A nanobody against a glutaredoxin domain

A leucine on a β-strand marked this site, offering a binder both a greasy side chain and backbone hydrogen bonds. It belonged to a glutaredoxin domain-containing protein from Alphaproteobacteria, and the binder was a 125-residue nanobody.

Target sequence: MGVEIYTKDSCMFCKKAKEMFQENGIPYQEHDVSTVAKFKAMQDRITGAKTVPQIIIDGHLIGGFEVLDAHKEAIFAKLKKTRASG

Starting nanobody: EVQLQASGGGFVQPGGSLRLSCAASGYAFDFLSMGWFRQAPGKEREFVSAITSLEPPRTYYADSVKGRFTISRDNSKNTVYLQMNSLRAEDTATYYCAPAVYSGGRWRGSEGAYWGQGTQVTVSS

Computed backbone of the complex, before any changes:
Amino acid sequence: MGVEIYTKDSCMFCKKAKEMFQENGIPYQEHDVSTVAKFKAMQDRITGAKTVPQIIIDGHLIGGFEVLDAHKEAIFAKLKKTRASG
Amino acid sequence: EVQLQASGGGFVQPGGSLRLSCAASGYAFDFLSMGWFRQAPGKEREFVSAITSLEPPRTYYADSVKGRFTISRDNSKNTVYLQMNSLRAEDTATYYCAPAVYSGGRWRGSEGAYWGQGTQVTVSS
Repeated sequence: MGVEIYTKDSCMFCKKAKEMFQENGIPYQEHDVSTVAKFKAMQDRITGAKTVPQIIIDGHLIGGFEVLDAHKEAIFAKLKKTRASG
Repeated sequence: EVQLQASGGGFVQPGGSLRLSCAASGYAFDFLSMGWFRQAPGKEREFVSAITSLEPPRTYYADSVKGRFTISRDNSKNTVYLQMNSLRAEDTATYYCAPAVYSGGRWRGSEGAYWGQGTQVTVSS
């Protein structure tokens, strides 16, 4: 039931992703990957990731900002429904 | 680890049928629209079909496959399917699956999509 967002400093789409979750009242855990070691750790978890942000919900990958934005209605409706039920 | 594993391809005569499967491990599959795309040698990858994450899902097809192909999904197995009937030589291609977005009036694979190896479909006499 958790949202995780991988981010770097000075990342416009990272800011937009966080704001989207904040505006919808959904808490999230932020993972700063501004160092080489941390970025590599993200890539070990998310095969093929080349950019931030990367959004994970309940341990499963949504993708980057484009995917989040394109599916935001369904994602936030399901997240709000799940949290209300639980 | 995320993976997109397409399978079910093969050699088939014109007029034949094949059913493709795509297992999407590690993705938040229930939240994502999924798509099938294909690439023939010397051509750009093109959209074939998409299915939304809505309940009930909506389906979309390229004009060249409407009435012959059917997309479906099984959220309990994190799998999307493509039933291909009345196959033609021009359907010969490598078929790929990926999360899909509708943007700019077109369906396309989401930015950063990890396409995998795909599955080969060959339609020949």

All structures and binding changes here were computed from modelled interfaces, and none was measured. Numbering runs sequentially along each chain, without an antibody scheme, and residues are the nanobody's unless marked as the target's.

At the start, CDR1 lay against that leucine, target L61, and reached across to target H71, I75 and K78 in the helices. CDR3 met target E66 and A70. Each variant was built on, and compared with, the best design so far, called the incumbent.

1. G26D+Y27M+D30Q+Y114W swapped three CDR1 residues and one in CDR3. G26 had hydrogen-bonded backbone to backbone with target L61, Y27 had packed against it, D30 had a backbone hydrogen bond to target K78, and Y114 had rested on target T47. The variant was predicted to be severely damaging. No reliable pose emerged, leaving the responsible swap unknown.

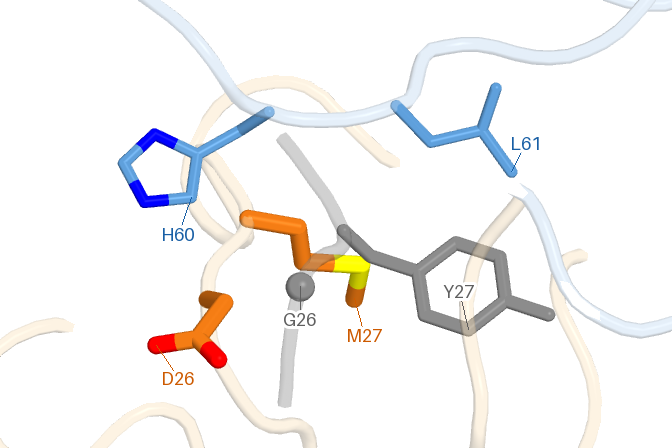
G26D+Y27M laid onto the earlier pose near target H60 and L61, with old side chains gray, new ones orange and target residues blue. The close-ups each come from a single predicted structure, whose polar contacts are dashed; the text goes by what most predictions agree on, which may be fewer bonds.

2. G26D+D30S+S33N+E111Y changed G26 and D30 along with S33, which had hydrogen-bonded to target H71, and E111, which had a backbone hydrogen bond to the like-charged target E66. Severe damage was predicted, with no dependable placement. Any relief of charge repulsion may have been outweighed by disturbing CDR1.

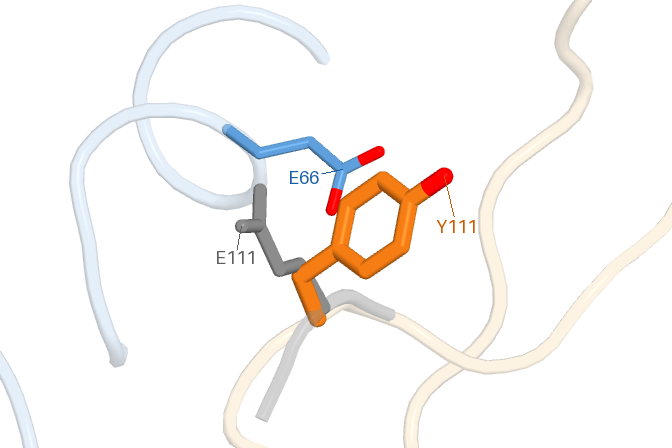
E111Y laid onto the earlier pose beside target E66.

3. T52D put an acid at a CDR2 position that had no steady target contact. It was predicted to be advantageous and became the incumbent. D52 also stayed off the target, while F31 gained packing on target L79 and V2 left target T47. The effect was presumably indirect, perhaps through loop shape.

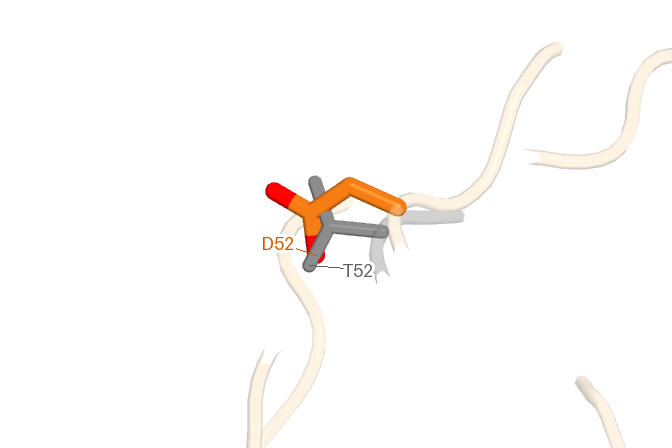
T52D, with no target residue close enough to draw.

4. G26K+G112S replaced two glycines, one bonded to the backbone of target L61 and the other, in CDR3, grazing target G48. The pair was predicted to be damaging. K26 kept the backbone bond, S112 packed on target G63 and A100 gained a backbone hydrogen bond to target H71, but V2 lost target L61. The new contacts may not have repaid that loss, or the loss of glycine's flexibility.

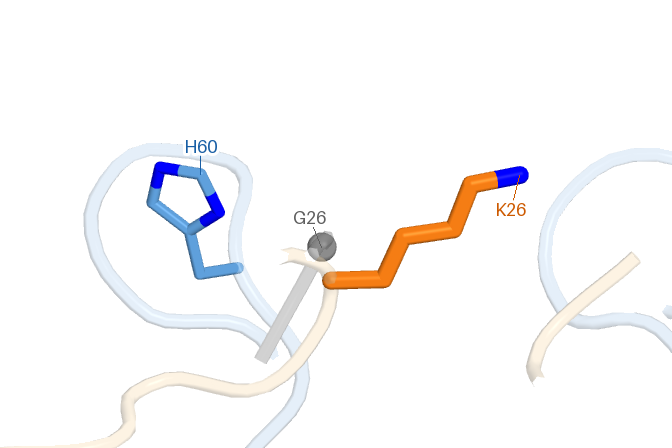
G26K beside target H60.

5. S53A+S110D altered CDR2's S53, which had a backbone hydrogen bond to target K78, and CDR3's S110, which had brushed target E66 and V67. This was predicted to be advantageous, and both swaps were carried forward. A53 only grazed target K78 and F31 left target L79, but D110 packed on target V67 and E111 no longer sat close to target E66. Separating those two acids plausibly helped.

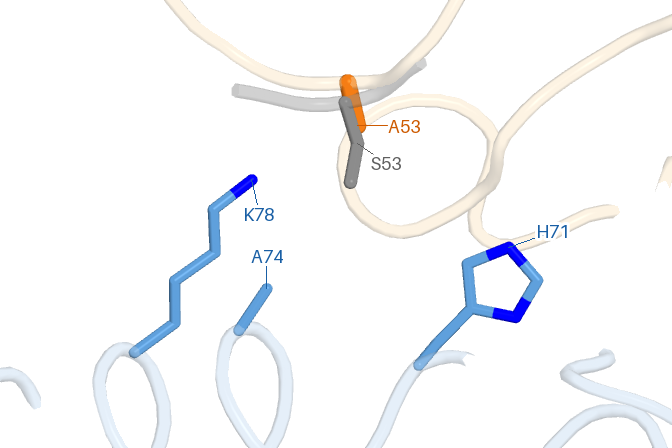
S53A with target H71, A74 and K78.

6. F31L+G112K changed F31, which had packed on target I62, I75 and K78, and G112, which had skimmed target G48 and A49. The variant was predicted to be advantageous and took over as incumbent. L31 kept all three partners, while K112 lightly touched target G48 and T51. Leucine may have fitted the hydrophobic patch more comfortably than a rigid ring, though neither swap was tested alone.

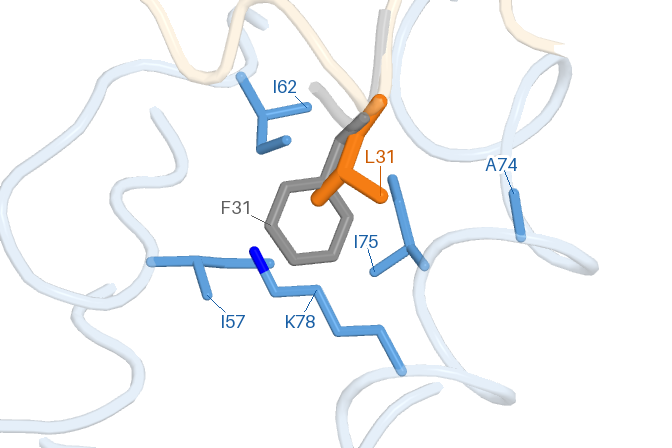
F31L among target I57, I62, A74, I75 and K78.

7. L31F+A53S+Y102F+D110G changed L31 in that patch, D110 on target V67, and two residues without steady contacts, A53 and Y102. The set was predicted to be severely damaging. F31 reached the same partners and Y114 gained target G48, but G110 scarcely touched target V67. D30 lost its salt bridge to target K78, and V2 its backbone hydrogen bond to target T47. Extra bulk at 31 or lost packing at 110 could have loosened the interface.

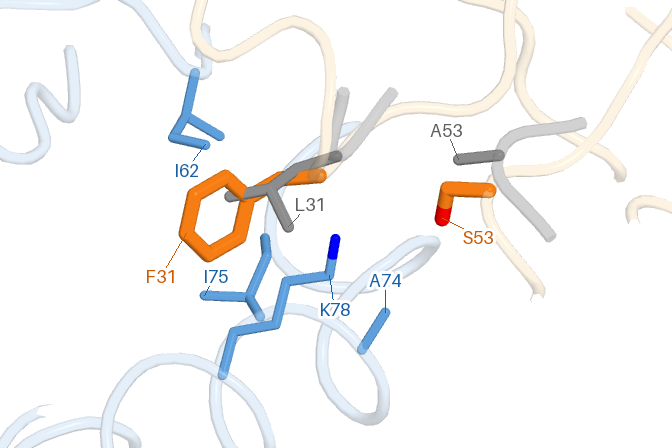
L31F+A53S with target I62, A74, I75 and K78.

8. Y27R+L31F swapped the tyrosine lying on target L61 and the leucine against target I62, I75 and K78. The prediction was again severely damaging. F31 kept those partners, but the pose shifted: R27 moved to target H60, while G26 and V2 both lost target L61. New CDR2 contacts, including a salt bridge from E55 to target K78, apparently could not replace the grip on the strand.

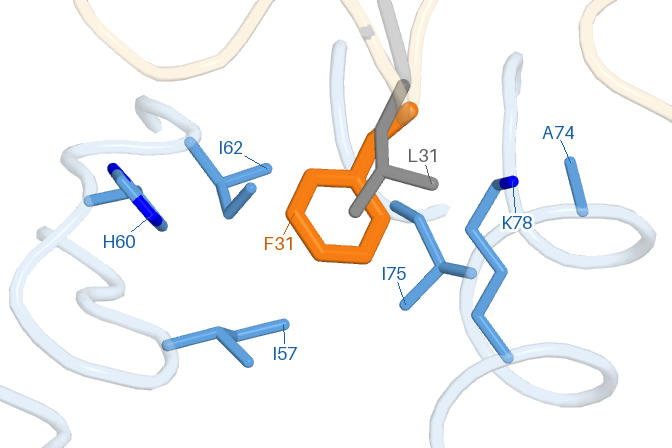
L31F with target H60, I62, I75 and K78.

9. L31F+L32E+S33Y+V101L changed L31, L32 (on target I62 and H71), S33 (hydrogen-bonded to target H71) and V101 (on target E66, V67 and A70). It was predicted to be severely damaging and gave no trustworthy pose. Burying an acid against isoleucine is costly, and three larger side chains may have added crowding.

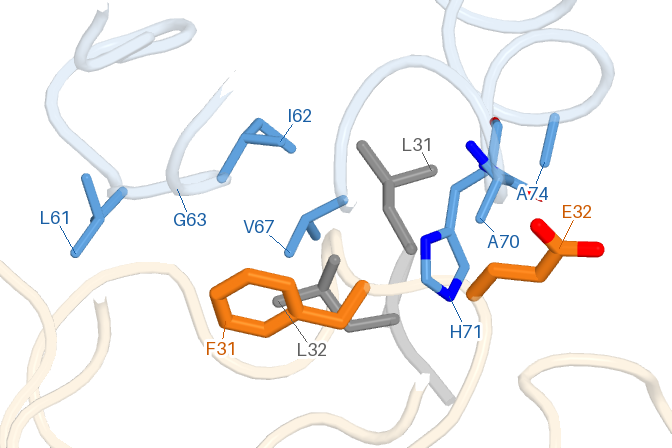
L31F+L32E laid onto the earlier pose near target I62, V67 and H71.

10. A28L+D110M replaced A28, which had packed on target H60 and I62 and bonded to the backbone of target L61, and D110, which had lain on target V67. Severe damage was predicted, and the placement was uncertain. Backbone pairing holds chains close together, so leucine may have lacked room at 28.

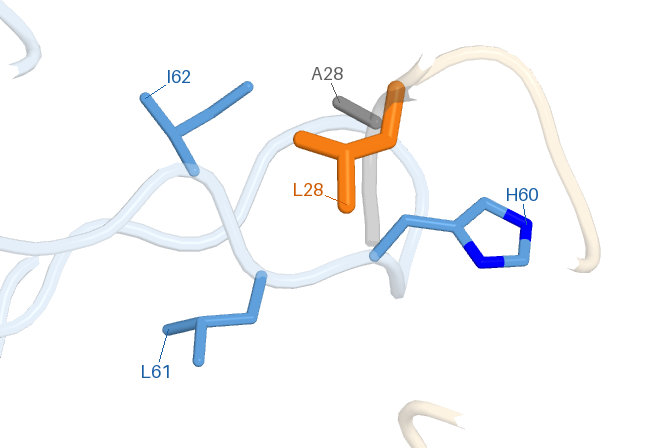
A28L beside target H60, L61 and I62.

11. G26N+D30Y+L31W+R108N altered G26 at the strand, L31 in the hydrophobic patch, and two salt bridges, D30 to target K78 and R108 to target E66. The combination was predicted to be severely damaging. W31 additionally reached target I57 and L79, and Y30 packed on target K78, but both bridges vanished and the shifted pose pulled V2, N26 and Y27 off target L61. The large rings may have levered CDR1 out of position.

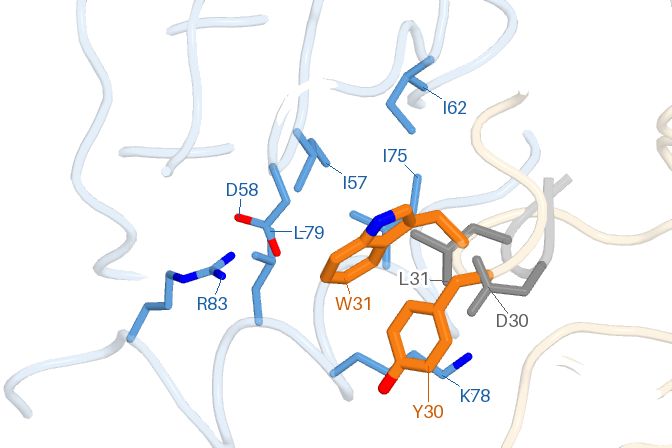
D30Y+L31W with target I57, I62, I75, K78 and L79.

12. Y27K changed only the tyrosine packed on target L61. By itself it was predicted to be severely damaging, and no credible pose remained. A broad ring can cover an exposed leucine, which a flexible, charged lysine probably could not do.

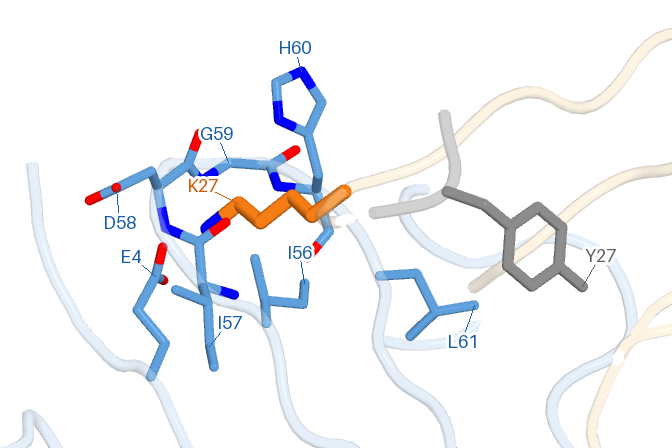
Y27K laid onto the earlier pose near target G59, H60 and L61.

13. Y27H+L32N swapped the residues covering target L61 and target I62 and H71, respectively. This pair too was predicted to be severely damaging, without a settled pose. Both replacements were more polar, which likely suited the neighbouring leucine and isoleucine poorly.

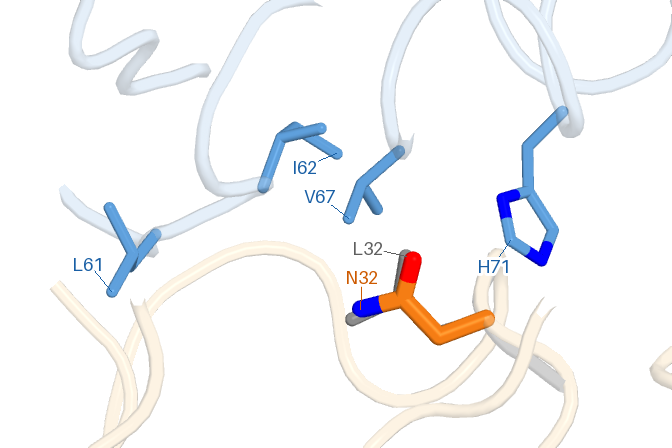
L32N laid onto the earlier pose near target L61, I62, V67 and H71.

14. D30S+L31F+L32W+K112R changed the salt-bridge partner of target K78, the two leucines flanking target I62, and the lysine grazing target G48 and T51. The result was predicted to be severely damaging, and the nanobody could not be placed reliably. Two adjacent rings may have overfilled the space just as the charge pair was removed.

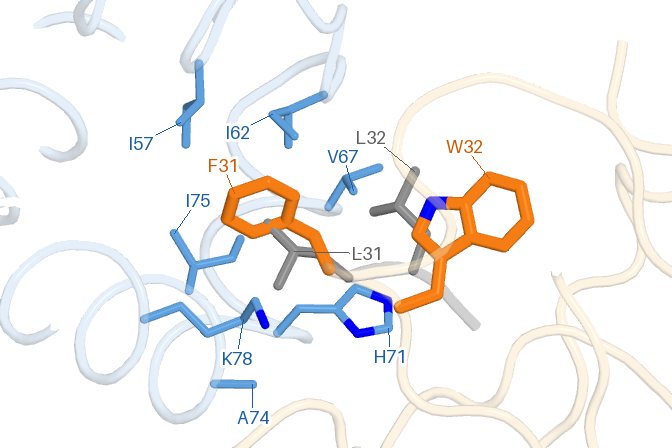
L31F+L32W with target I62, H71, I75 and K78.

15. M34F+A53S+Y102F+W107Y spanned all three CDRs, at positions with no steady target contact. It was predicted to be advantageous and became the incumbent. F102 just touched target A70 and the others stayed clear, so contacts did not explain the gain. Since A53S and Y102F also appeared in variant 7, the loss there more likely came from L31F or D110G.

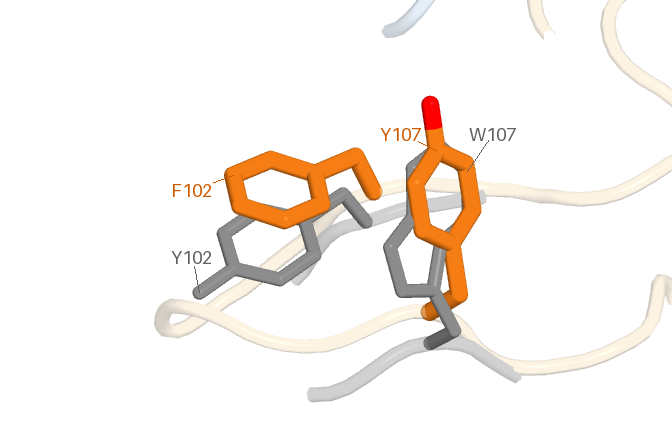
Y102F+W107Y, with no target residue close enough to draw.

16. G26Y+Y27F swapped the glycine bonded to target L61 and the tyrosine packed on it. Severe damage was predicted. F27 still packed there, whereas Y26 had no steady contact. The lost backbone bond made G26Y the likelier cause, although the missing hydroxyl at 27 could not be excluded.

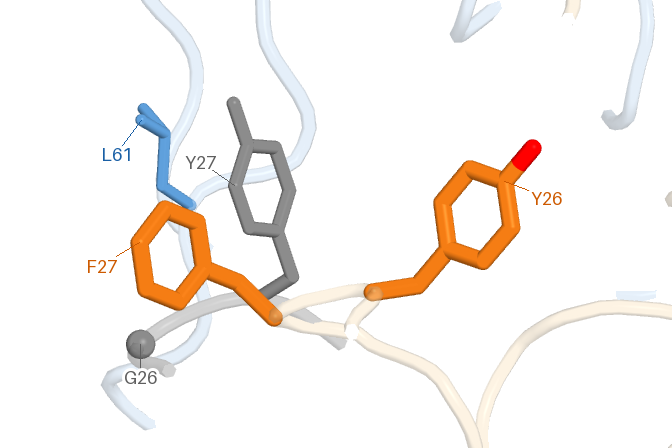
G26Y+Y27F beside target L61.

17. G26E+A28S+S33Q+K112D changed both backbone partners of target L61, the serine bonded to target H71, and the lysine near target T51. It was predicted to be severely damaging. The backbone bonds survived and D112 hydrogen-bonded to target T51, but the pose shifted. S28 traded packing for a hydrogen bond to target H60, and Q33 kept only the backbone bond of the two to target H71. Polar contacts seemingly did not make up for a close fit.

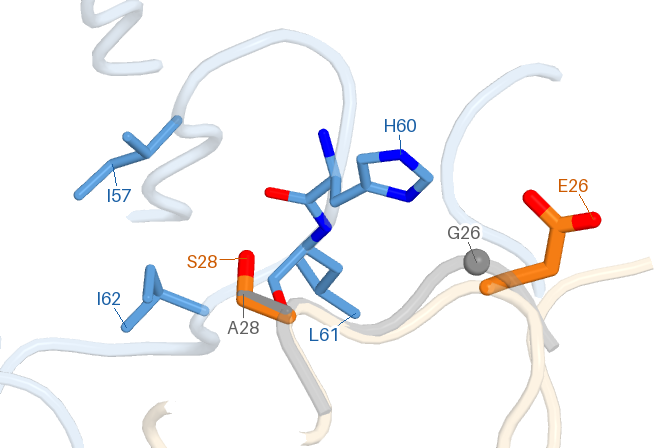
G26E+A28S with target I57, H60, L61 and I62.

18. Y27K+L31M+D110Y+K112I replaced Y27 on target L61, L31 on target I75 and K78, D110 on target V67, and the lightly engaged K112. The variant was predicted to be severely damaging and yielded no convincing pose. Y27K had done the same alone, so little could be learned about its companions.

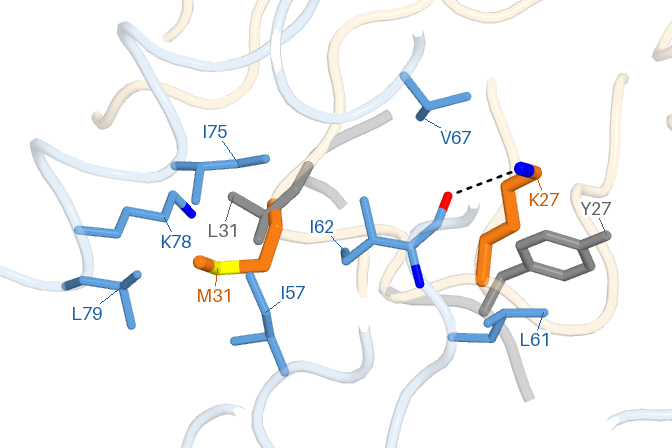
Y27K+L31M with target L61, I62, I75 and K78.

Variant 15 was the overall best, carrying F31L+M34F+T52D+Y102F+W107Y+S110D+G112K, with S53 restored. Its modelled interface was confident, and it was predicted to be greatly advantageous relative to the start.

Final nanobody: EVQLQASGGGFVQPGGSLRLSCAASGYAFDLLSFGWFRQAPGKEREFVSAIDSLEPPRTYYADSVKGRFTISRDNSKNTVYLQMNSLRAEDTATYYCAPAVFSGGRYRGDEKAYWGQGTQVTVSS

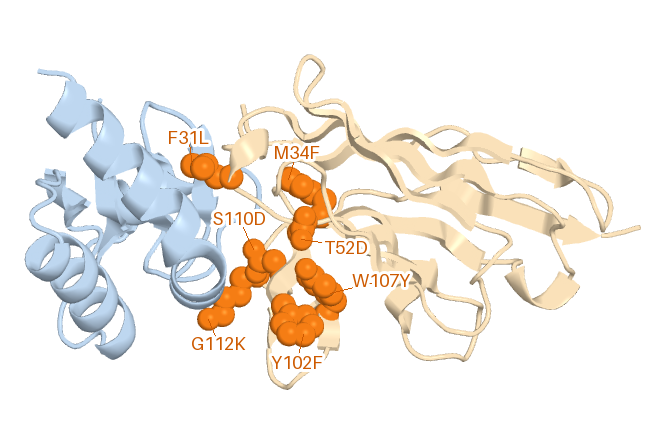
The final complex, with the target pale blue, the nanobody pale orange and side chains that differ from the start as orange spheres.

The predictions favored a binder whose CDR1 fitted closely along the target's strand. That meant small residues, G26 and A28, pairing with the backbone of target L61, while Y27 and framework V2 covered its side chain. They favored leucines at 31 and 32 against target I75, I62 and H71, and serine at 33 to hydrogen-bond with target H71. Opposite charges flanked this core, D30 meeting target K78 and R108 meeting target E66, with V101 and D110 packed on target V67.

The predictions disfavored lysine at 27 most directly. On evidence from combined swaps only, they also argued against replacing G26, enlarging A28 or S33, placing rings at 31, or putting polar or bulky residues at 32. Predicted gains came mostly from modest changes outside this core, with its backbone pairing left intact.